# Designing a nanobody against a HipA N-terminal subdomain 1 domain-containing protein

Target sequence: MRRRITVSKSGIALTQANGHSLEIPWKEHPRLIGVRQADAVIVLKNHLETRYPIGYLPLSMRQLERLLSTFSTDGRLRARLAGPEALSTVLAVLEPTEEELTDGSWTWSRRSR

Starting nanobody, numbered sequentially: EVQLVESGGGLVQPGGSLRLSCAASGFNFSDYSMHWVRQAPGKGLEWIGRINSFGNTFYAPSLKSLVTISRDNSKNTLYLQMNSLRAEDTATYYCVRPSFDLFLGDHQHWGQGTTVTVSS

Backbone model:
Amino acid sequence: MRRRITVSKSGIALTQANGHSLEIPWKEHPRLIGVRQADAVIVLKNHLETRYPIGYLPLSMRQLERLLSTFSTDGRLRARLAGPEALSTVLAVLEPTEEELTDGSWTWSRRSR
Amino acid sequence: EVQLVESGGGLVQPGGSLRLSCAASGFNFSDYSMHWVRQAPGKGLEWIGRINSFGNTFYAPSLKSLVTISRDNSKNTLYLQMNSLRAEDTATYYCVRPSFDLFLGDHQHWGQGTTVTVSS
């Protein structure tokens, strides 16, 4: 089983290769507040913190922050996750922003074969 | 398997124009932003611009007036039009899908490149 991220109308699931997963409904208003000891730290609306190891994430901390903030706050974009535009909607959130492309914070890296 | 294959490079005179193509396969091309990046001999990678899944473009400020990126989703093909070419545009040009790979994480997919030489 491979690690994966699942983004749906109802929430986000982060799944490890061994099948263990963290599932958070959007109604819990998850927010990334930082990194502690190689864990992403996510706070929920009831002030509980949850953690997920960075090494199991298939995305950067900036990408994770944008996913959480976007889909926890924008019901129109969440609704698109139930239809044929679901993949393109998620990918648009994960892509580098125009600011990132021009301010030097994005790194181009060509992998060797 | 994601594959990106650039073509259309070659020798061109200064002041000339050239159109590069990138044939994409192994993924739903219309869902992804696509980028052009170049590398001049002995230099680092230079981002040229991108076109998103809606067809909107954004270019490096220094190249904005010289290049146009377009896509034909029905042919899974990305294009780069270059005008007023100069010797400093001599480089290998790559198409890049810089987005997320569910299995490899924050992975950029690159083509093999096509070489443009601007010379008298």
């Amino acid at each position: 089983m491979r690690r994966r991220i699942t983004v749906s109308k109802s929430g986000i699931a982060l799944t490890q290769a061994n099948g263990h997963s963290l599932e958070i409904p959007w109604k819990e208003h998850p927010r990334l507040i930082g990194v502690r000891q190689a864990d992403a730290v996510i706070v929920l609306k009831n002030h509980l913190e949850t953690r997920y190891p960075i090494g199991y994430l298939p995305l950067s901390m900036r990408q994770l922050e944008r996913l959480l903030s976007t889909f926890s706050t924008d019901g129109r974009l969440r609704a698109r996750l139930a239809g044929p535009e679901a993949l393109s909607t998620v990918l648009a959130v994960l892509e580098p922003t125009e600011e990132e492309l021009t301010d030097g914070s994005w790194t181009w890296s060509r992998r060797s074969r | 398997e994601v594959q990106l294959v650039e073509s259309g490079g070659g020798l061109v005179q200064p002041g000339g124009s050239l159109r590069l193509s990138c044939a994409a396969s192994g993924f739903n091309f219309s869902d992804y932003s696509m980028h052009w990046v170049r590398q001049a001999p002995g230099k680092g990678l230079e981002w040229i611009g991108r076109i998103n899944s809606f067809g909107n473009t954004f270019y490096a400020p220094s190249l904005k007036s010289l290049v146009t990126i377009s896509r034909d989703n029905s042919k899974n093909t990305l294009y780069l039009q270059m005008n007023s070419l100069r010797a400093e545009d001599t480089a290998t040009y790559y198409c890049v899908r810089p987005s997320f790979d569910l299995f490899l994480g924050d992975h950029q997919h690159w083509g093999q490149g096509t070489t443009v030489t601007v010379s008298s």

All structures and binding effects here are predictions from modelled interfaces, not measurements.

## Variant 1

Q: In the binder's CDR3, Val96 rests against target Trp108, while Ser99 has no stable contact. True or false: V96Y with S99T would favor binding.

A: False; the pair is predicted to disfavor binding, so the starting design remains the incumbent. No reliable pose emerges. Tyrosine may crowd Trp108, but neither substitution is tested alone.

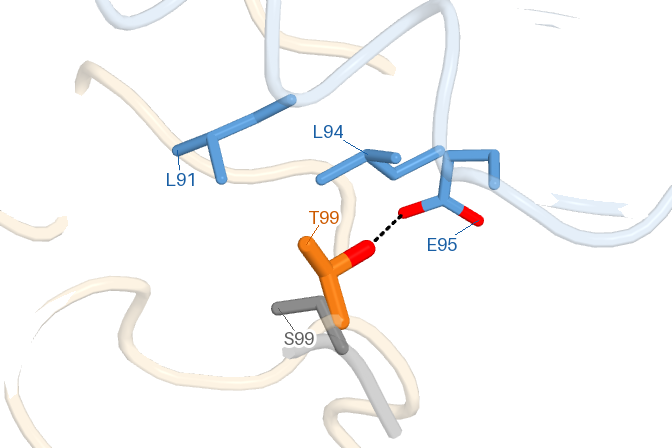
S99T, with the old side chain gray, the new one orange, and target Leu91, Leu94 and Glu95 blue. Throughout, dashed lines are the polar contacts of just the one model drawn; only those that persist from model to model count as bonds in the text.

## Variant 2

Q: CDR2 Arg50 forms a salt bridge with target Glu98, and CDR3 Leu104 grazes target Arg3. Do R50Y and L104R make the association less stable?

A: Yes, the modelled association becomes far less stable. The binder cannot be placed confidently; losing a positive charge beside an acidic patch may contribute.

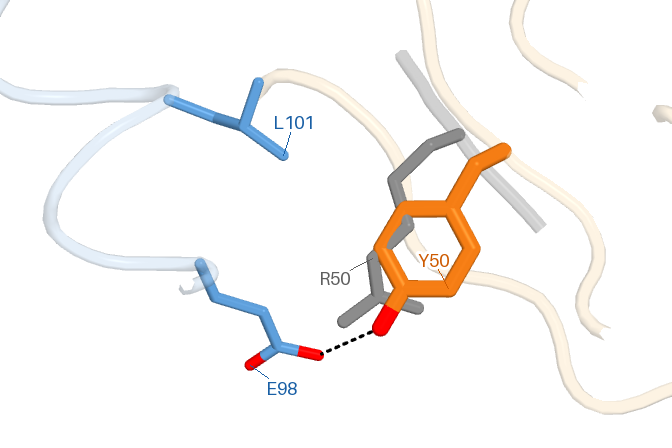
R50Y with target Glu98 and Leu101.

## Variant 3

Q: CDR3 Pro98 lies against target Trp108. Briefly: P98L and binding?

A: It improves predicted binding and joins the incumbent. Leu98 reaches target Pro96 and Trp106 as well as Trp108, probably filling a hydrophobic hollow more fully. Polar contacts also rearrange: binder His35 takes over from Ser33 in hydrogen bonding to target Glu95, and binder Arg50 trades target Glu98 for the Pro96 backbone.

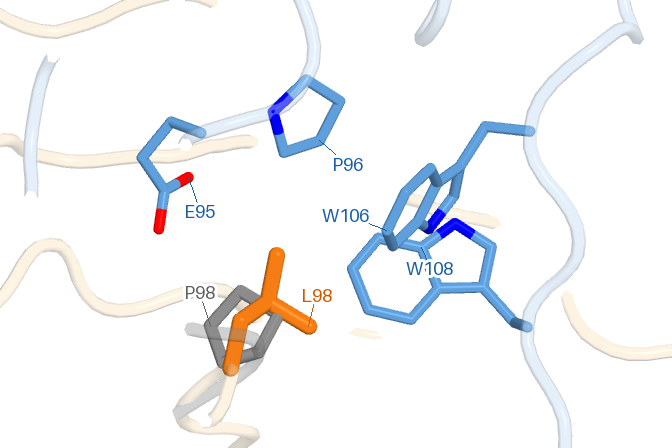
P98L with target Glu95, Pro96, Trp106 and Trp108.

## Variant 4

Q: CDR2 Phe58 touches target Glu98 and Thr102. How does F58Y affect the thermodynamic favorability of binding?

A: It is essentially unaffected in the prediction, and the incumbent stays. Tyr58 keeps only Glu98, while binder Trp47 picks up Thr102, perhaps compensating.

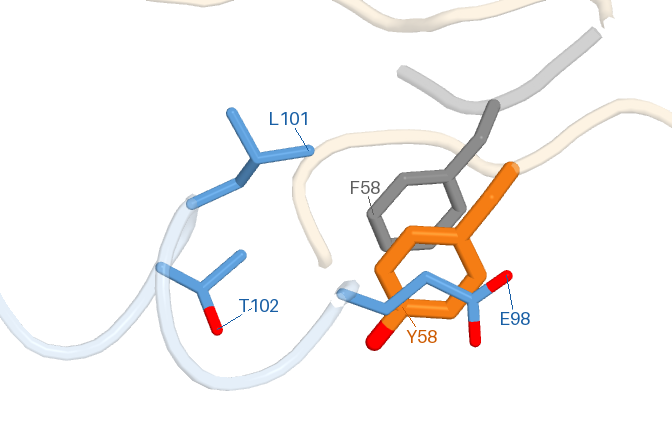
F58Y with target Glu98, Leu101 and Thr102.

## Variant 5

Q: CDR1 Asp31 contacts target Leu87, and CDR3 Phe103 contacts target Arg3 and Pro58. Should D31Y with F103L be avoided?

A: Not necessarily; the pair is predicted to be neutral, though it is not kept. Tyr31 retains Leu87 and Leu103 only brushes Arg3, suggesting that the ring at 103 is dispensable.

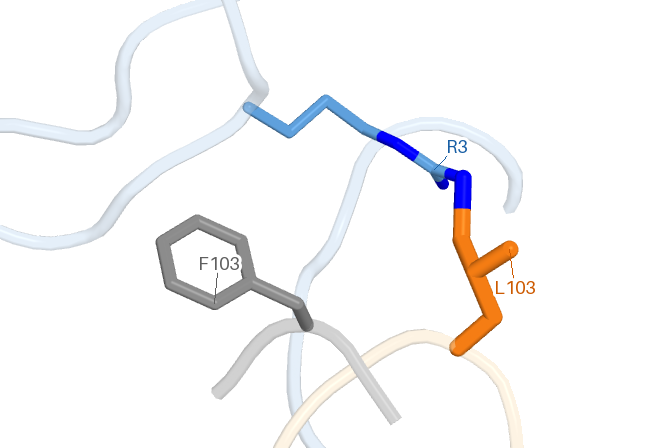
F103L with target Arg3, the old binder overlaid on the new pose.

## Variant 6

Q: Binder Asp31 touches target Leu87. CDR1 His35 hydrogen bonds to target Glu95 and touches Leu101 and Trp108, while CDR3 Phe100 meets target Gln63, Leu91 and Leu94. True or false: D31N, H35V and F100M together would favor binding.

A: False; they are predicted to disfavor it strongly. No dependable pose results. Valine cannot supply histidine's hydrogen bond and methionine lacks a flat ring, but the blame cannot be apportioned.

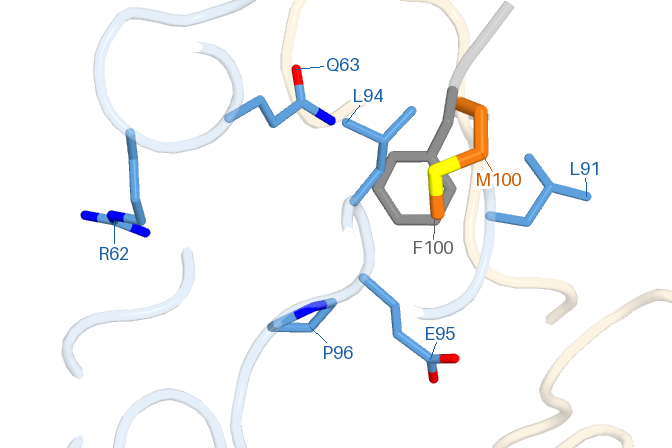
F100M with target residues including Gln63, Leu91 and Leu94.

## Variant 7

Q: Binder Phe58 sits against target Glu98 and Thr102. Does F58H make the association less stable?

A: No, computed stability is about the same, and phenylalanine stays. Like tyrosine, histidine keeps Glu98 and leaves Thr102 to binder Trp47, so this position seems tolerant.

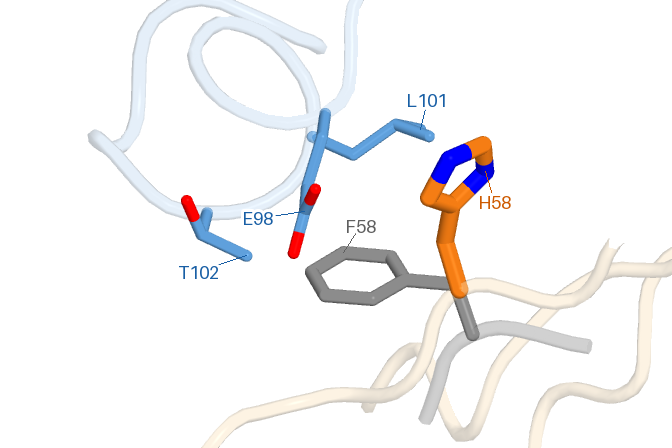
F58H with target Glu98, Leu101 and Thr102.

## Variant 8

Q: CDR1 Tyr32 leans on target Leu91, and CDR3 Asp101 skims target Pro58. Briefly: Y32N plus D101E and binding?

A: They greatly impair predicted binding. Neither new residue holds a lasting contact. Uncovering hydrophobic Leu91 is a plausible cause, although D101E may share responsibility.

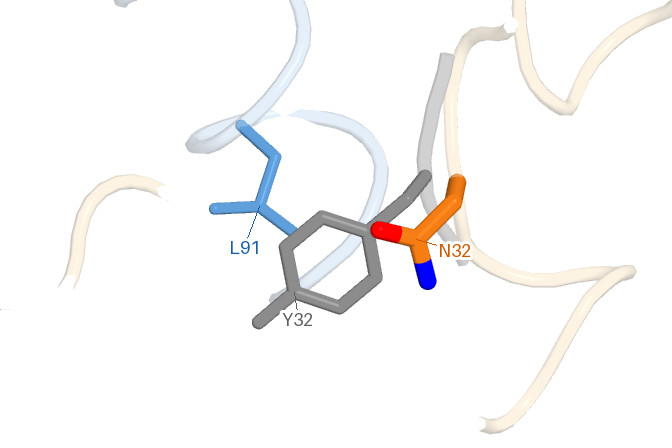
Y32N with target Leu91.

## Variant 9

Q: Binder Phe103 touches target Arg3 and Pro58. CDR3 Asp106 hydrogen bonds to target Ser60 and Gln63 and forms a salt bridge with Arg62. How do F103S and D106N affect the favorability of binding?

A: It goes up in the prediction, and both enter the incumbent. Ser103 only grazes Arg3, Asn106 keeps the Gln63 hydrogen bond, and binder Leu102 now meets target Arg4. The loop may settle more comfortably, but the contacts do not readily explain the gain.

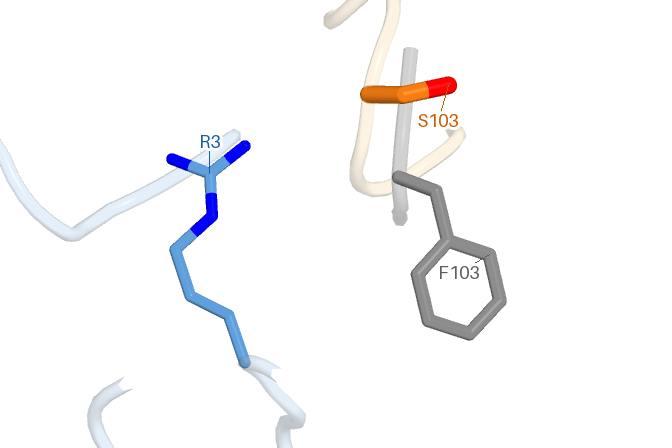
F103S with target Arg3, the old binder overlaid on the new pose.

## Variant 10

Q: Binder Leu98 nestles among target Pro96, Trp106 and Trp108. CDR3 Gln108 also touches Trp108 and hydrogen bonds to the target backbone at Thr107 and Ser109. Should L98I with Q108D be avoided?

A: Yes, predicted binding drops sharply. Ile98 keeps the same partners, but Asp108 bonds to Ser109 without Thr107, and binder His35 loses target Leu101 and Trp108. Aspartate's side chain cannot donate a hydrogen bond as glutamine's does, which may matter, as may isoleucine's branching.

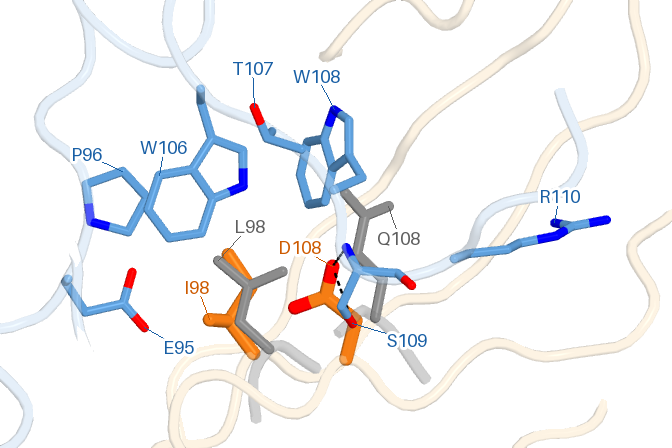
Q108D and L98I with target residues including Pro96, Thr107, Trp108 and Ser109.

## Variant 11

Q: CDR2 Asn56 makes no persistent target contact. True or false: N56S would favor binding.

A: False; binding is expected to be unaffected, and the incumbent stands. Ser56 likewise finds no partner, which probably explains the indifference.

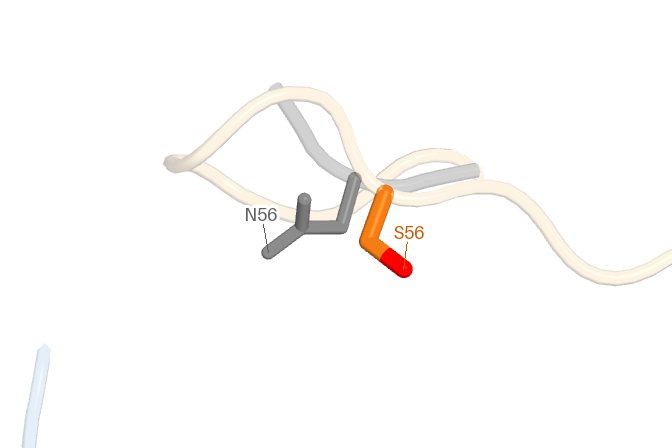
N56S, with no target residue close enough to draw.

## Variant 12

Q: Binder Gln108 holds the backbone of target Thr107 and Ser109 and touches Trp108. Does Q108E make the association less stable?

A: Yes, the modelled association becomes less stable. Glu108 keeps Trp108 and bonds to Ser109 but loses Thr107, and binder His35 again loses its packing. Since glutamate matches glutamine in size, the likely problem is exchanging a neutral hydrogen bond donor for a negative charge.

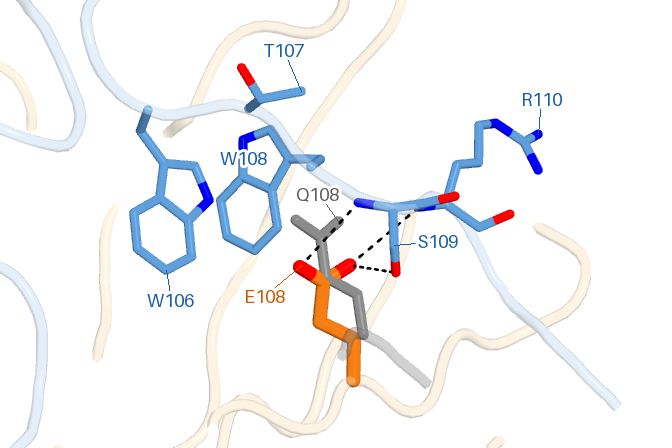
Q108E with target Trp106 through Arg110.

## Variant 13

Q: Binder Arg50 now forms a salt bridge with target Glu95 and hydrogen bonds to the Pro96 backbone. Briefly: R50Y and binding?

A: It severely impairs predicted binding. Tyr50 gives up those interactions and rests on target Leu101. Packing apparently cannot replace arginine's charge and reach, which also fits variant 2.

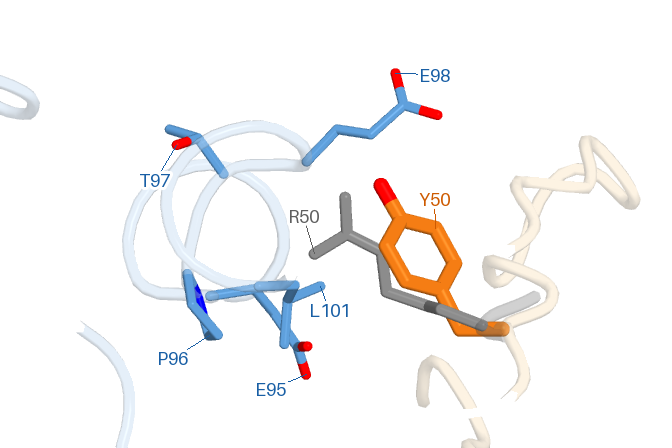
R50Y with target Glu95 through Glu98 and Leu101.

## Variant 14

Q: Binder Asp31 touches target Leu87, Phe58 touches target Glu98 and Thr102, and Gln108 holds target Thr107 and Ser109. How do D31V, F58L and Q108E affect the favorability of binding?

A: It goes down steeply in the prediction. Val31 shifts to target Ser88, Leu58 loses Thr102, and Glu108 loses Thr107. Binder His35 and Arg50 also lose hydrogen bonds. Q108E probably contributes, though alone it costs less.

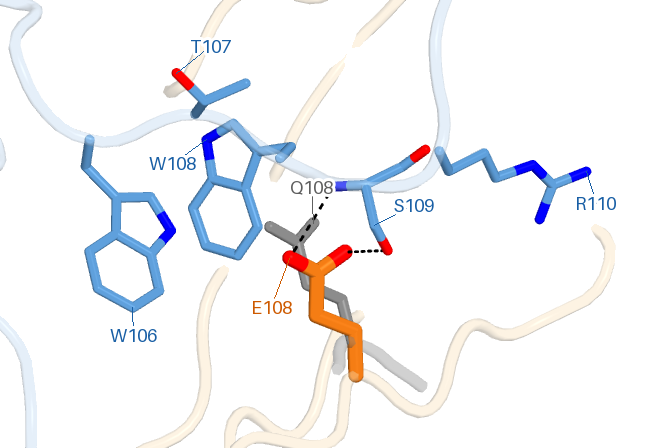
Q108E with target Trp106 through Arg110.

## Variant 15

Q: Binder Asp31 meets target Leu87, Asn56 has no regular partner, and Phe58 meets target Glu98 and Thr102. Should combining D31V, N56S and F58L be avoided?

A: Not necessarily; the set is computed as neutral, leaving the incumbent unchanged. Val31 touches target Leu87 and Ser88, and Leu58 keeps Glu98. Binder Leu102 and Ser103 gain hydrogen bonds to the target backbone, possibly offset by binder Arg50 losing target Glu95 and Pro96.

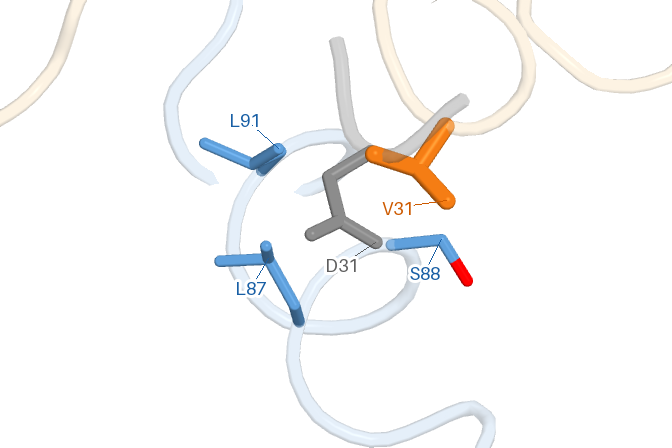
D31V with target Leu87, Ser88 and Leu91.

## Variant 16

Q: CDR2 Ser53 brushes target Ser88, binder Ser103 brushes target Arg3, and binder Gln108 holds target Thr107 and Ser109. True or false: S53A, S103V and Q108E would favor binding.

A: False; they are predicted to disfavor it. Ala53 and Val103 remain marginal contacts, while Glu108 again loses Thr107, making it the likeliest cause given variant 12.

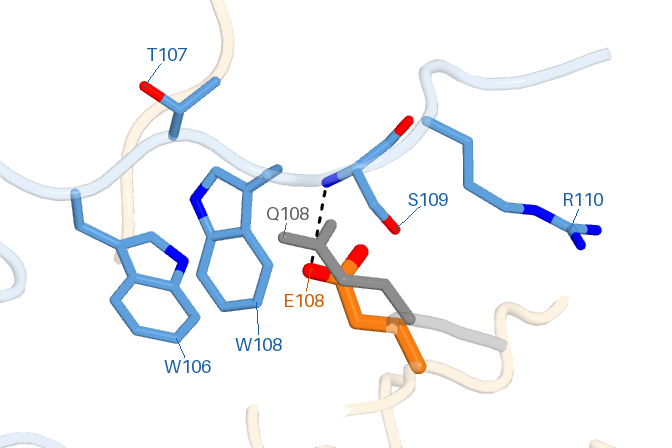
Q108E with target Trp106 through Arg110.

## Variant 17

Q: Binder Asp31 touches target Leu87, while the binder's Asn56 and CDR3 His107 lack stable contacts. Do D31V, N56S and H107S make the association less stable?

A: No, the modelled association becomes more stable, and all three are kept. Val31 moves to target Ser88, and neither new serine engages the target. Binder Leu102 and Ser103 hydrogen bond to the backbone of target Ile5 and Arg3. Those bonds also appear in variant 15, but here binder Arg50 keeps its partners. H107S may help shape the loop, although no variant isolates it.

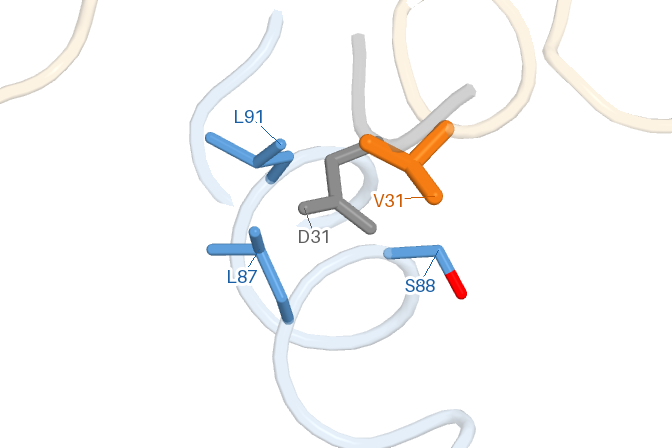
D31V with target Leu87, Ser88 and Leu91.

## What this target wants

The best design is variant 17, predicted to bind far better than the start. It carries D31V, N56S, P98L, F103S, D106N and H107S.

Final sequence: EVQLVESGGGLVQPGGSLRLSCAASGFNFSVYSMHWVRQAPGKGLEWIGRINSFGSTFYAPSLKSLVTISRDNSKNTLYLQMNSLRAEDTATYYCVRLSFDLSLGNSQHWGQGTTVTVSS

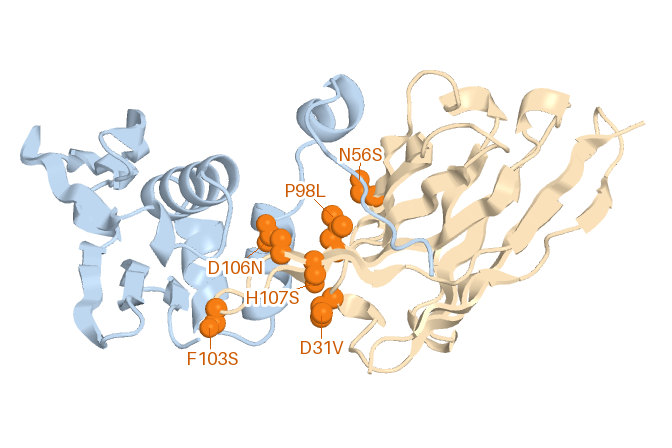
The final complex, with the target pale blue, the binder pale orange and the changed side chains as orange spheres.

The predictions favor a hydrophobic cradle around target Trp108, involving binder Val37, Leu45, Trp47 and Trp110 from the framework, with His35, Val96 and Leu98. Leucine at 98 is the only gain traced to a single substitution. Around this core, they favor positively charged Arg50 facing target Glu95, and the neutral amide of binder Gln108 against the target backbone.

They also appear to favor keeping binder His35 for its hydrogen bond and aromatic Tyr32 and Phe100 over target Leu91, along with small, polar Ser103 and uncharged Asn106 in CDR3, though this evidence comes from combined substitutions. Binder positions 31, 56 and 58 look tolerant. The predictions argue against tyrosine at 50, an acid at 108 and, less certainly, extra bulk at 96.